Q: The target is a tetratricopeptide repeat protein from a Planctomycetota bacterium.

Its sequence is: MSDAALEHYKGGLALYGEGKYTLAVVEYDKALALKPEWSDVLQAKGMAQMHSGKLEQALATLKRVTELAPEDPLAFTSLSMAYVRLENIEEAEKAQAQARLLSWKQELKTNPDAPRPDDGGMAVQQ

The starting minibinder is: SKEKVLKSIAEEVAKSSRRAKRLYKSGEISDLEFRIIIFQLKDVLQNLIKYSGIEKVIEILESQ

Computed backbone of the complex, before any changes:
Amino acid sequence: MSDAALEHYKGGLALYGEGKYTLAVVEYDKALALKPEWSDVLQAKGMAQMHSGKLEQALATLKRVTELAPEDPLAFTSLSMAYVRLENIEEAEKAQAQARLLSWKQELKTNPDAPRPDDGGMAVQQ
Amino acid sequence: SKEKVLKSIAEEVAKSSRRAKRLYKSGEISDLEFRIIIFQLKDVLQNLIKYSGIEKVIEILESQ
């Protein structure tokens, strides 16, 4: 693969693995300049921002991921983690409820009898 | 509650890991897609461990 956006993403992942989160974000932003709606890169950026303590920036980034990948349970789980880090438990619960619902829908594809999410009967069908 | 949310996050990491492995083994996702998903799951898990402590995360994952 010789895609310039992919090379910037890979560079960011390497920096992230070294704990160089701010430098990783710079590389992710270079990838996003080439492919602005690449949700995987935005996800990585949000996680790097969270690791570096840029919690409000991470929240904004991860909200965008849920807009671009609305069927991905991990997008909402990452968003929920950002809300937990910000001590906004109400919003964390909403995001995680959505993640659980989406995860259940994915399980139905291989297990039609997969039980609905059960938080004491608070399952949400959306 | 914060405790319930943290438990649910850990459970979703475990579920997503198992699903990614199944999709990869069946050929439904590529090597690259699989590596991206695993990296994302590792990131969430590492954040959860940093916030909650490793013992709590292990306890949740062992209850799967």

What is the site like?

A: It is mostly helical, with hydrophobic Met47, Leu74 and Met81 among charged residues such as Asp40, Arg85 and Glu87. Two binder helices lie against it. The structures and outcomes here are predictions, with no measurements behind them.

Q: What happens when the binder has methionine in place of Ile9, glutamate in place of Asp43, lysine in place of Leu48 and histidine in place of Tyr51?

A: It ranks far worse, and no reliable pose emerges. Ile9, Leu48 and Tyr51 originally cover the target's Met81, so disturbing that hydrophobic patch is a plausible cause.

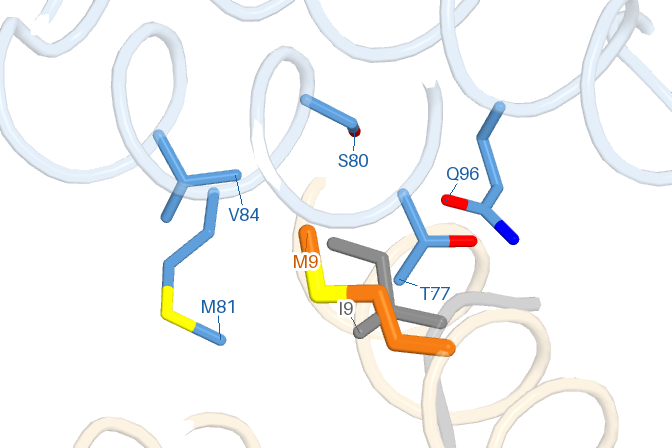
Methionine in place of Ile9 near target Thr77 and Met81, with the old side chain gray, the new orange and target residues blue. Throughout, dashed lines are the polar contacts of just the one model drawn; the discussion ignores those that don't recur across predictions.

Q: And valine in place of Lys2, with leucine in place of Arg19?

A: Predicted affinity falls sharply. The target's Glu87 loses its salt bridge to Lys2 and its hydrogen bond to binder Tyr51, while Leu19 cannot hydrogen-bond to target Gln106. Either mutation could be responsible.

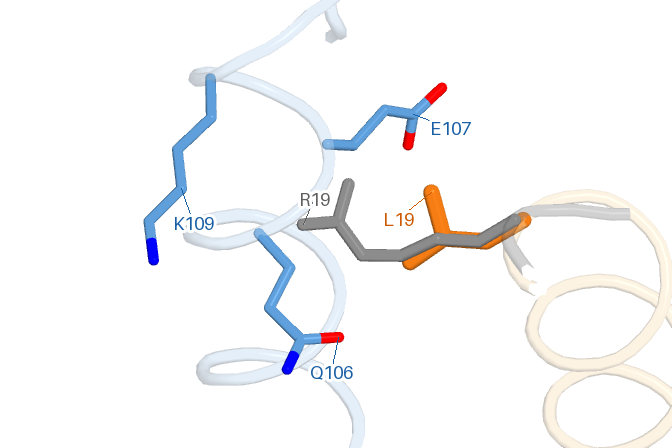
Leucine in place of Arg19, near target Gln106 and Glu107.

Q: What about glycine in place of Lys2, alanine in place of Glu12, leucine in place of Phe39 and glutamate in place of Tyr51?

A: The predicted effect is negative. Glu51 pairs with target Arg85, but the bonds to target Glu87 disappear, as does Glu12's hydrogen bond to Ser103.

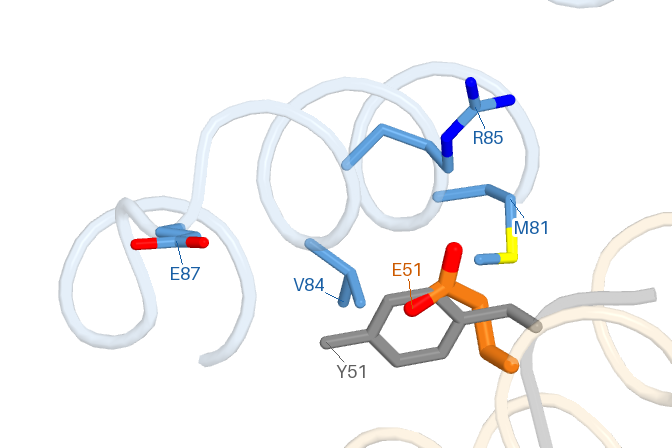
Glutamate in place of Tyr51, near target Arg85 and Glu87.

Q: Arginine in place of Gln40, and glutamate in place of Lys50?

A: The ranking hardly moves. Arg40 gains salt bridges to target Asp40 and Asp72, and Glu50 keeps a hydrogen bond to target His51. The contacts don't explain the absence of a gain.

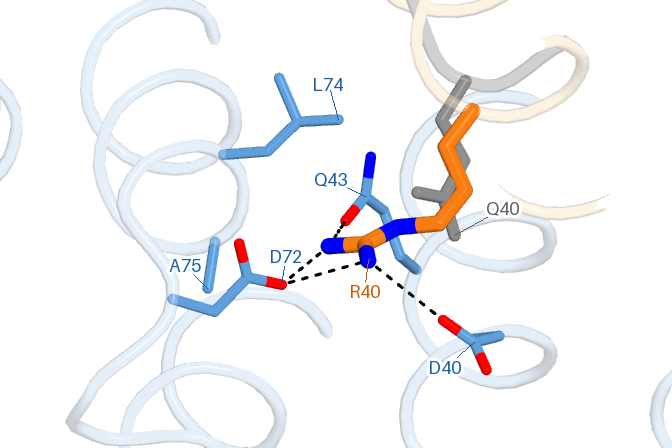
Arginine in place of Gln40, near target Asp40 and Asp72.

Q: Arginine in place of both Lys4 and Lys15?

A: Predicted affinity is about the same. Position 4 has little contact either way, and Arg15's new hydrogen bond to target Ser103 brings no evident benefit.

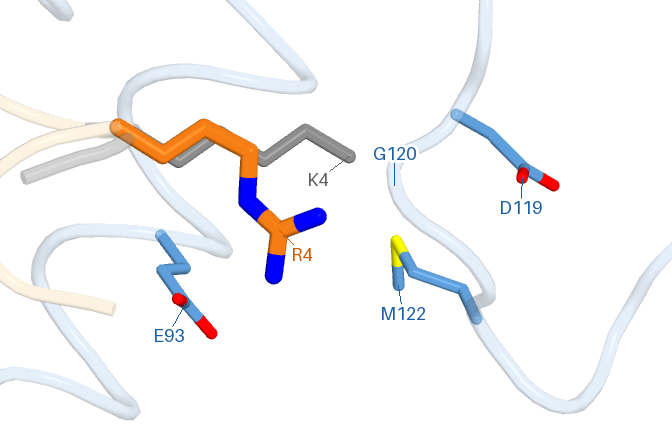
Arginine in place of Lys4, near target Glu93 and Gly120.

Q: How about alanine in place of Asp43 and aspartate in place of Asn47?

A: This variant ranks better and becomes the running best. Ala43 gives up a hydrogen bond to target Tyr16 but still rests against it and target Met47. Asp47 exchanges hydrogen bonds to the target's His51 and Arg85 for a salt bridge with Arg85. The gain may come from that pairing, from removing a charge beside hydrophobic residues, or both.

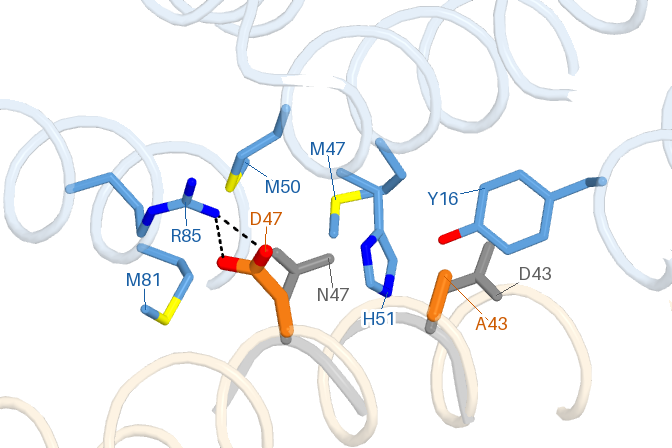
Alanine in place of Asp43 and aspartate in place of Asn47, near target Tyr16 and Arg85.

Q: Building on that, glutamine in place of both Ser8 and Glu12?

A: The predicted effect is neutral. Gln8 reaches target Arg100 and Gln12 preserves the bond to Ser103, while binder Arg22 loses its salt bridge to target Glu107.

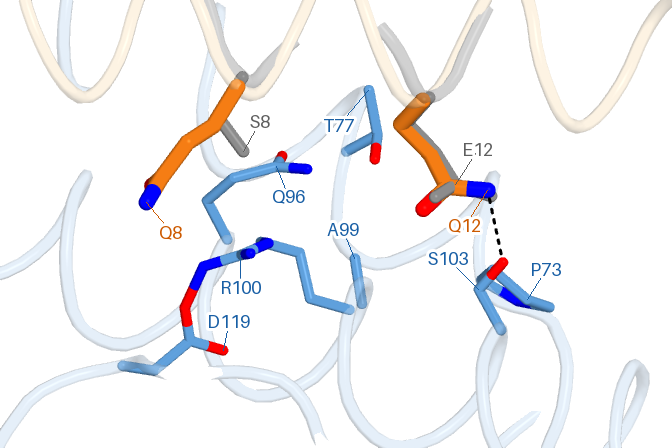
Glutamine in place of Ser8 and Glu12, near target Gln96, Arg100 and Ser103.

Q: Leucine in place of Ser1, valine in place of Ile9, threonine in place of Glu12 and methionine in place of Tyr51?

A: It ranks about level with the running best. Met51 loses the bond to target Glu87 but still covers Met81, Val84 and Arg85, and Val9 retains most of isoleucine's contacts. Preserved hydrophobic packing may explain the tolerance.

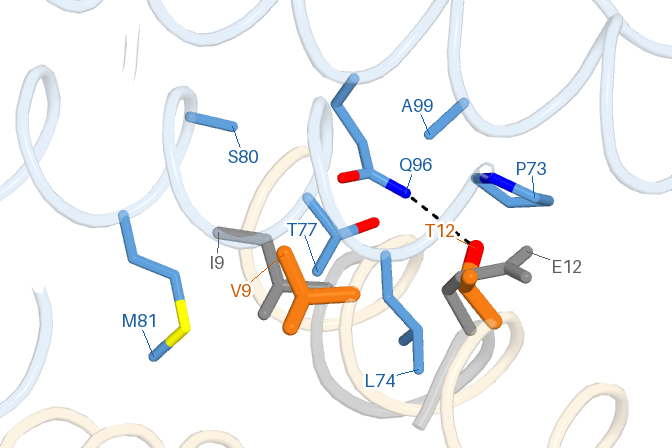
Valine in place of Ile9 and threonine in place of Glu12, near target Thr77 and Gln96.

Q: Histidine in place of Val5, asparagine in place of Arg19, methionine in place of Phe39 and phenylalanine in place of Ala43?

A: Predicted affinity is much lower. His5 adds a hydrogen bond to target Glu93, but Asn19 loses Ser103, Met39 only grazes Leu13, and position 43 shifts from target Met47 toward Leu13. No single cause can be separated out.

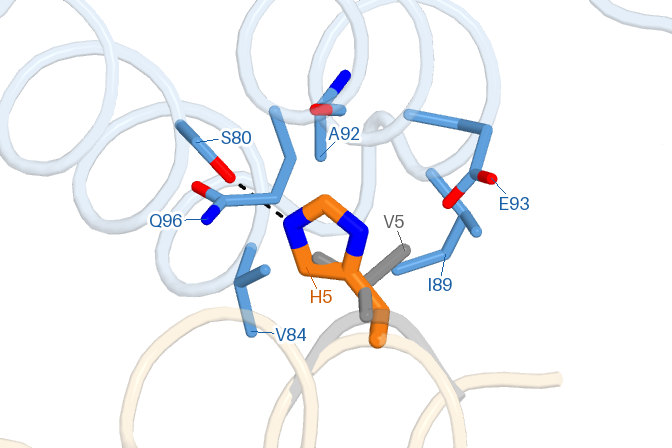
Histidine in place of Val5, near target Ala92 and Glu93.

Q: Aspartate in place of Glu12, with arginine in place of Tyr51?

A: The pair is predicted to destabilize the complex greatly. Arg51 abandons the target's Met81, Val84 and Glu87 and brings positive charge beside Arg85, a likely source of repulsion. The shorter Asp12 loses its bond to target Ser103.

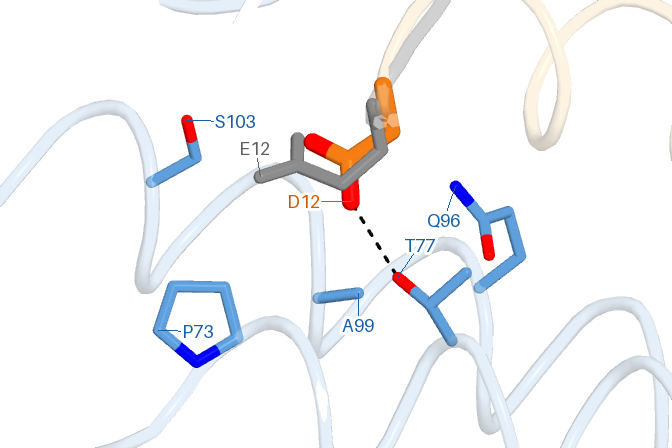
Aspartate in place of Glu12, near target Ala99 and Ser103.

Q: Valine in place of Ser1 and tryptophan in place of Ser8?

A: This ranks worse. Trp8 spreads across the target's Gln96, Ala97, Arg100 and Gly120, but the serines' hydrogen bonds to Glu93 and Gln96 vanish. The added bulk may fit poorly here.

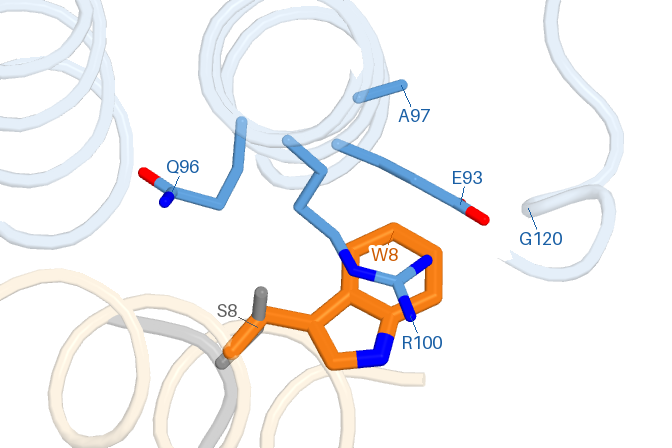
Tryptophan in place of Ser8, near target Gln96 and Arg100.

Q: Alanine in place of Glu12 and aspartate in place of Arg22?

A: Predicted affinity holds roughly steady. Their links to target Ser103 and Glu107 go, but binder Lys15 takes over the Glu107 salt bridge, perhaps compensating.

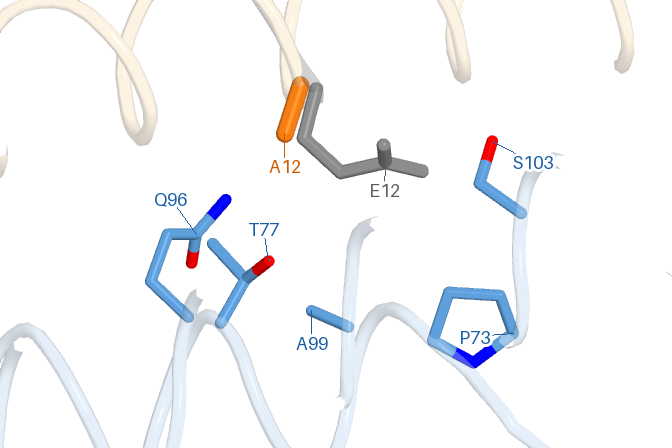
Alanine in place of Glu12, near target Thr77 and Gln96.

Q: What of valine in place of Glu12 and threonine in place of Ile36?

A: The ranking is essentially unchanged. Val12 leans on target Arg100 instead of bonding to Ser103, and Thr36 replaces packing against target Tyr9 with a hydrogen bond.

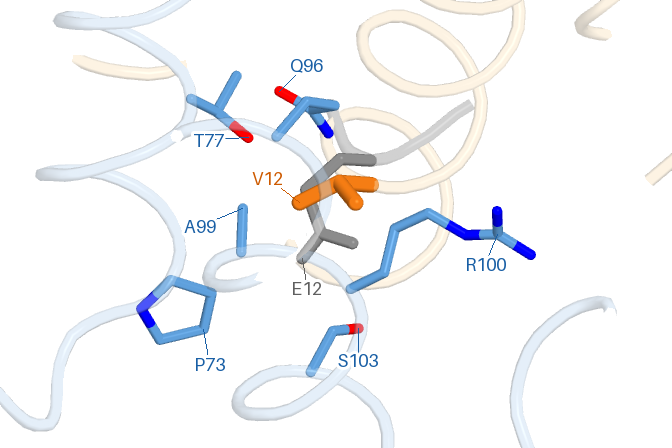
Valine in place of Glu12, near target Arg100 and Ser103.

Q: Histidine in place of Lys15 and tryptophan in place of Val44?

A: The predicted effect is strongly negative. His15 bonds to target Ser103, and Trp44 reaches beyond Met47 to Thr77, Ser78 and Met81. However, binder Ile36 and Gln40 lose contacts with target Asp40, and binder Ala43 leaves Met47, suggesting that the large ring wedges its neighbours away.

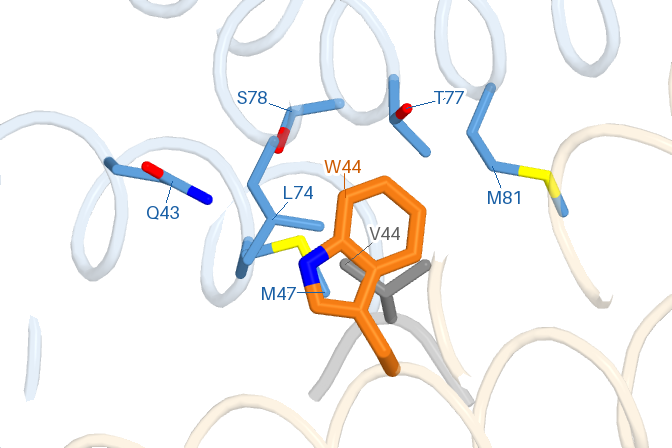
Tryptophan in place of Val44, near target Met47, Ser78 and Met81.

Q: Glutamate in place of Lys2, phenylalanine in place of Leu6, lysine in place of Arg19 and methionine in place of Leu48?

A: The variant ranks far worse. Phe6 and Met48 still meet target Met81, but Lys19 loses Ser103, and target Glu87 loses its bonds to binder positions 2 and 51. Placing an acid near Glu87 probably contributes.

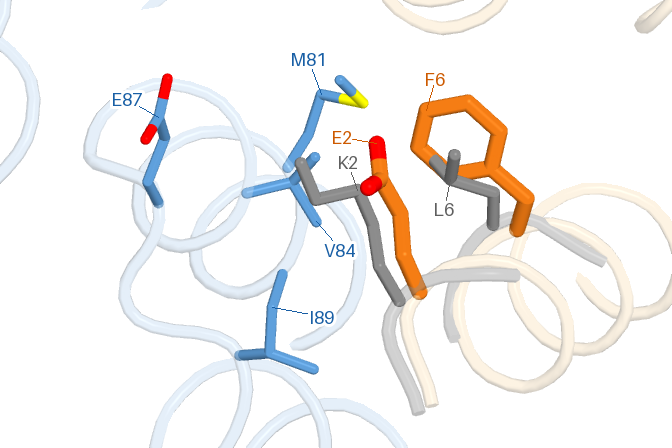
Glutamate in place of Lys2 and phenylalanine in place of Leu6, near target Val84 and Glu87.

Q: Glutamine in place of Ser8, isoleucine in place of Val13, lysine in place of Gln40 and glutamate in place of Lys50?

A: Predicted affinity rises, making this the running best. Lys40 turns a hydrogen bond to target Asp40 into salt bridges with Asp40 and Asp72. Gln8 adds contact with target Arg100, Glu50 bonds to His51, and Ile13 makes no lasting contact. Binder Arg19 also gains a salt bridge to target Glu107. Similar mutations at 8, 40 and 50 are neutral in earlier variants, so the credit stays with the combination.

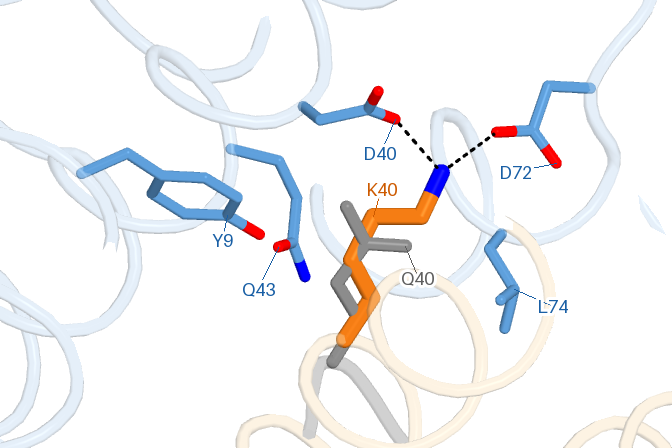
Lysine in place of Gln40, near target Asp40 and Asp72.

Q: From there, glutamate in place of Gln8 and glutamine in place of Asp47?

A: There is little predicted effect. Glu8 gains a salt bridge to target Arg100, while position 47's bridge to target Arg85 becomes a hydrogen bond. The changes may offset each other.

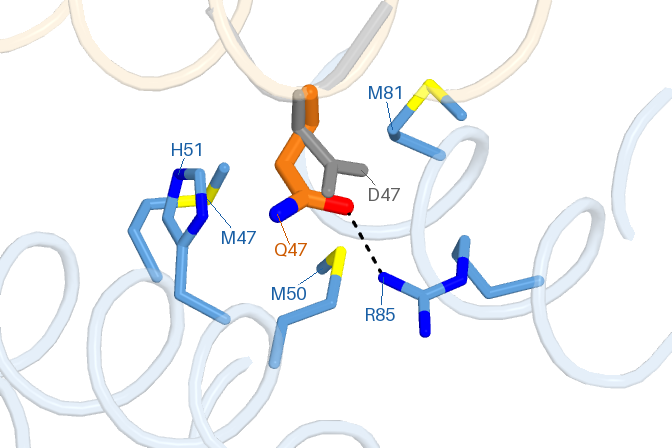
Glutamine in place of Asp47, near target His51 and Arg85.

Q: Glutamine in place of Ile9 and tryptophan in place of Asp47?

A: It ranks about the same. Gln9 keeps most of the packing and hydrogen-bonds to target Ser80. Trp47 lies against target Arg85 without the salt bridge, so that charge pair seems replaceable.

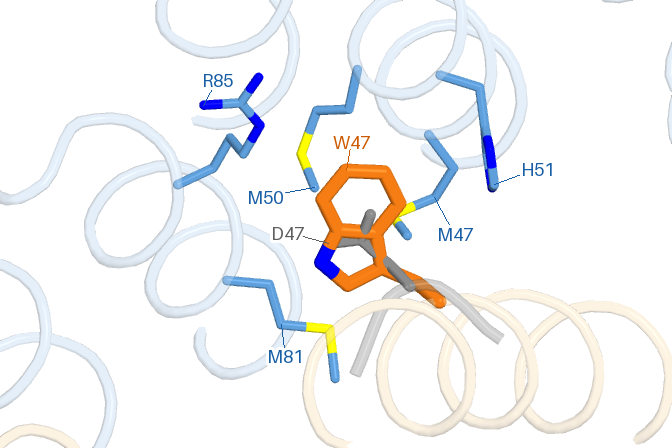
Tryptophan in place of Asp47, near target Met50 and Arg85.

Q: Methionine in place of Glu12 and histidine in place of Arg22?

A: Predicted affinity scarcely changes. Met12 trades a hydrogen bond for packing along target Ala99, Arg100 and Ser103. His22 loses target Glu107, which again pairs with binder Lys15.

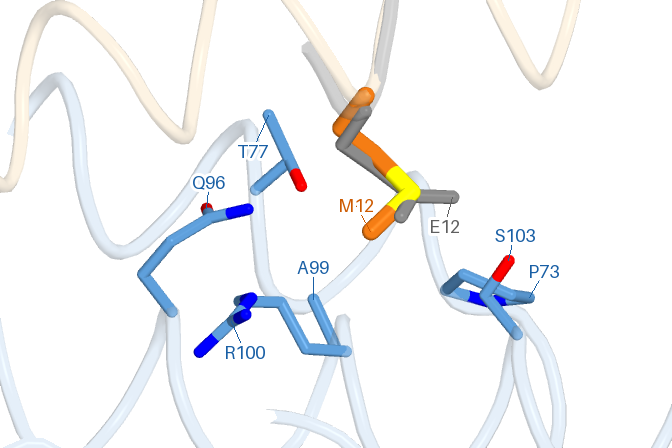
Methionine in place of Glu12, near target Ala99, Arg100 and Ser103.

Q: Which design is best overall?

A: The one carrying Gln8, Ile13, Lys40, Ala43, Asp47 and Glu50. It ranks better than the start, and its interface is confidently predicted.

Its sequence is: SKEKVLKQIAEEIAKSSRRAKRLYKSGEISDLEFRIIIFKLKAVLQDLIEYSGIEKVIEILESQ

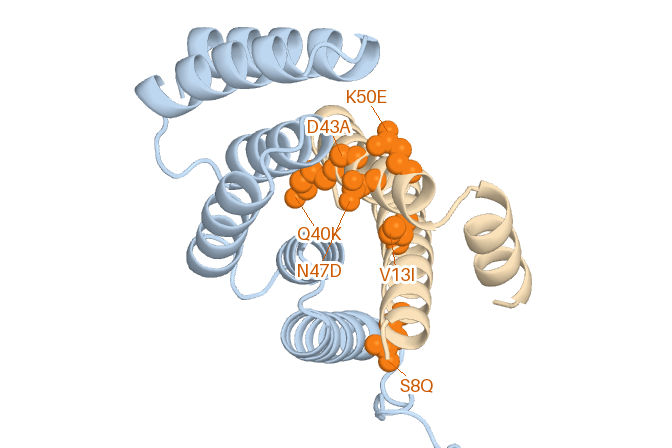
The final complex, with the target pale blue, the binder pale orange and side chains that differ from the start as orange spheres.

Q: What does this target want from a binder?

A: The predictions favor moderately sized hydrophobic side chains over its nonpolar surface: binder Leu6, Ile9, Leu48 and Tyr51 around target Met81, Ala43 and Val44 against target Met47, and Phe39 against target Leu13. Around these they favor complementary charges, with binder Lys2 facing Glu87, Lys40 facing Asp40 and Asp72, Arg19 facing Glu107, and Asp47 facing Arg85. Binder positions 12 and 22 are permissive, 47 also accepts glutamine or tryptophan, 9 accepts valine or glutamine, and 51 accepts methionine.

Because the mutations come in groups, lessons about single positions are inferences. Still, the predictions favor keeping the binder's Lys2 and Arg19, and avoiding charge at 48 and 51 and large aromatic rings at 8, 43 and 44.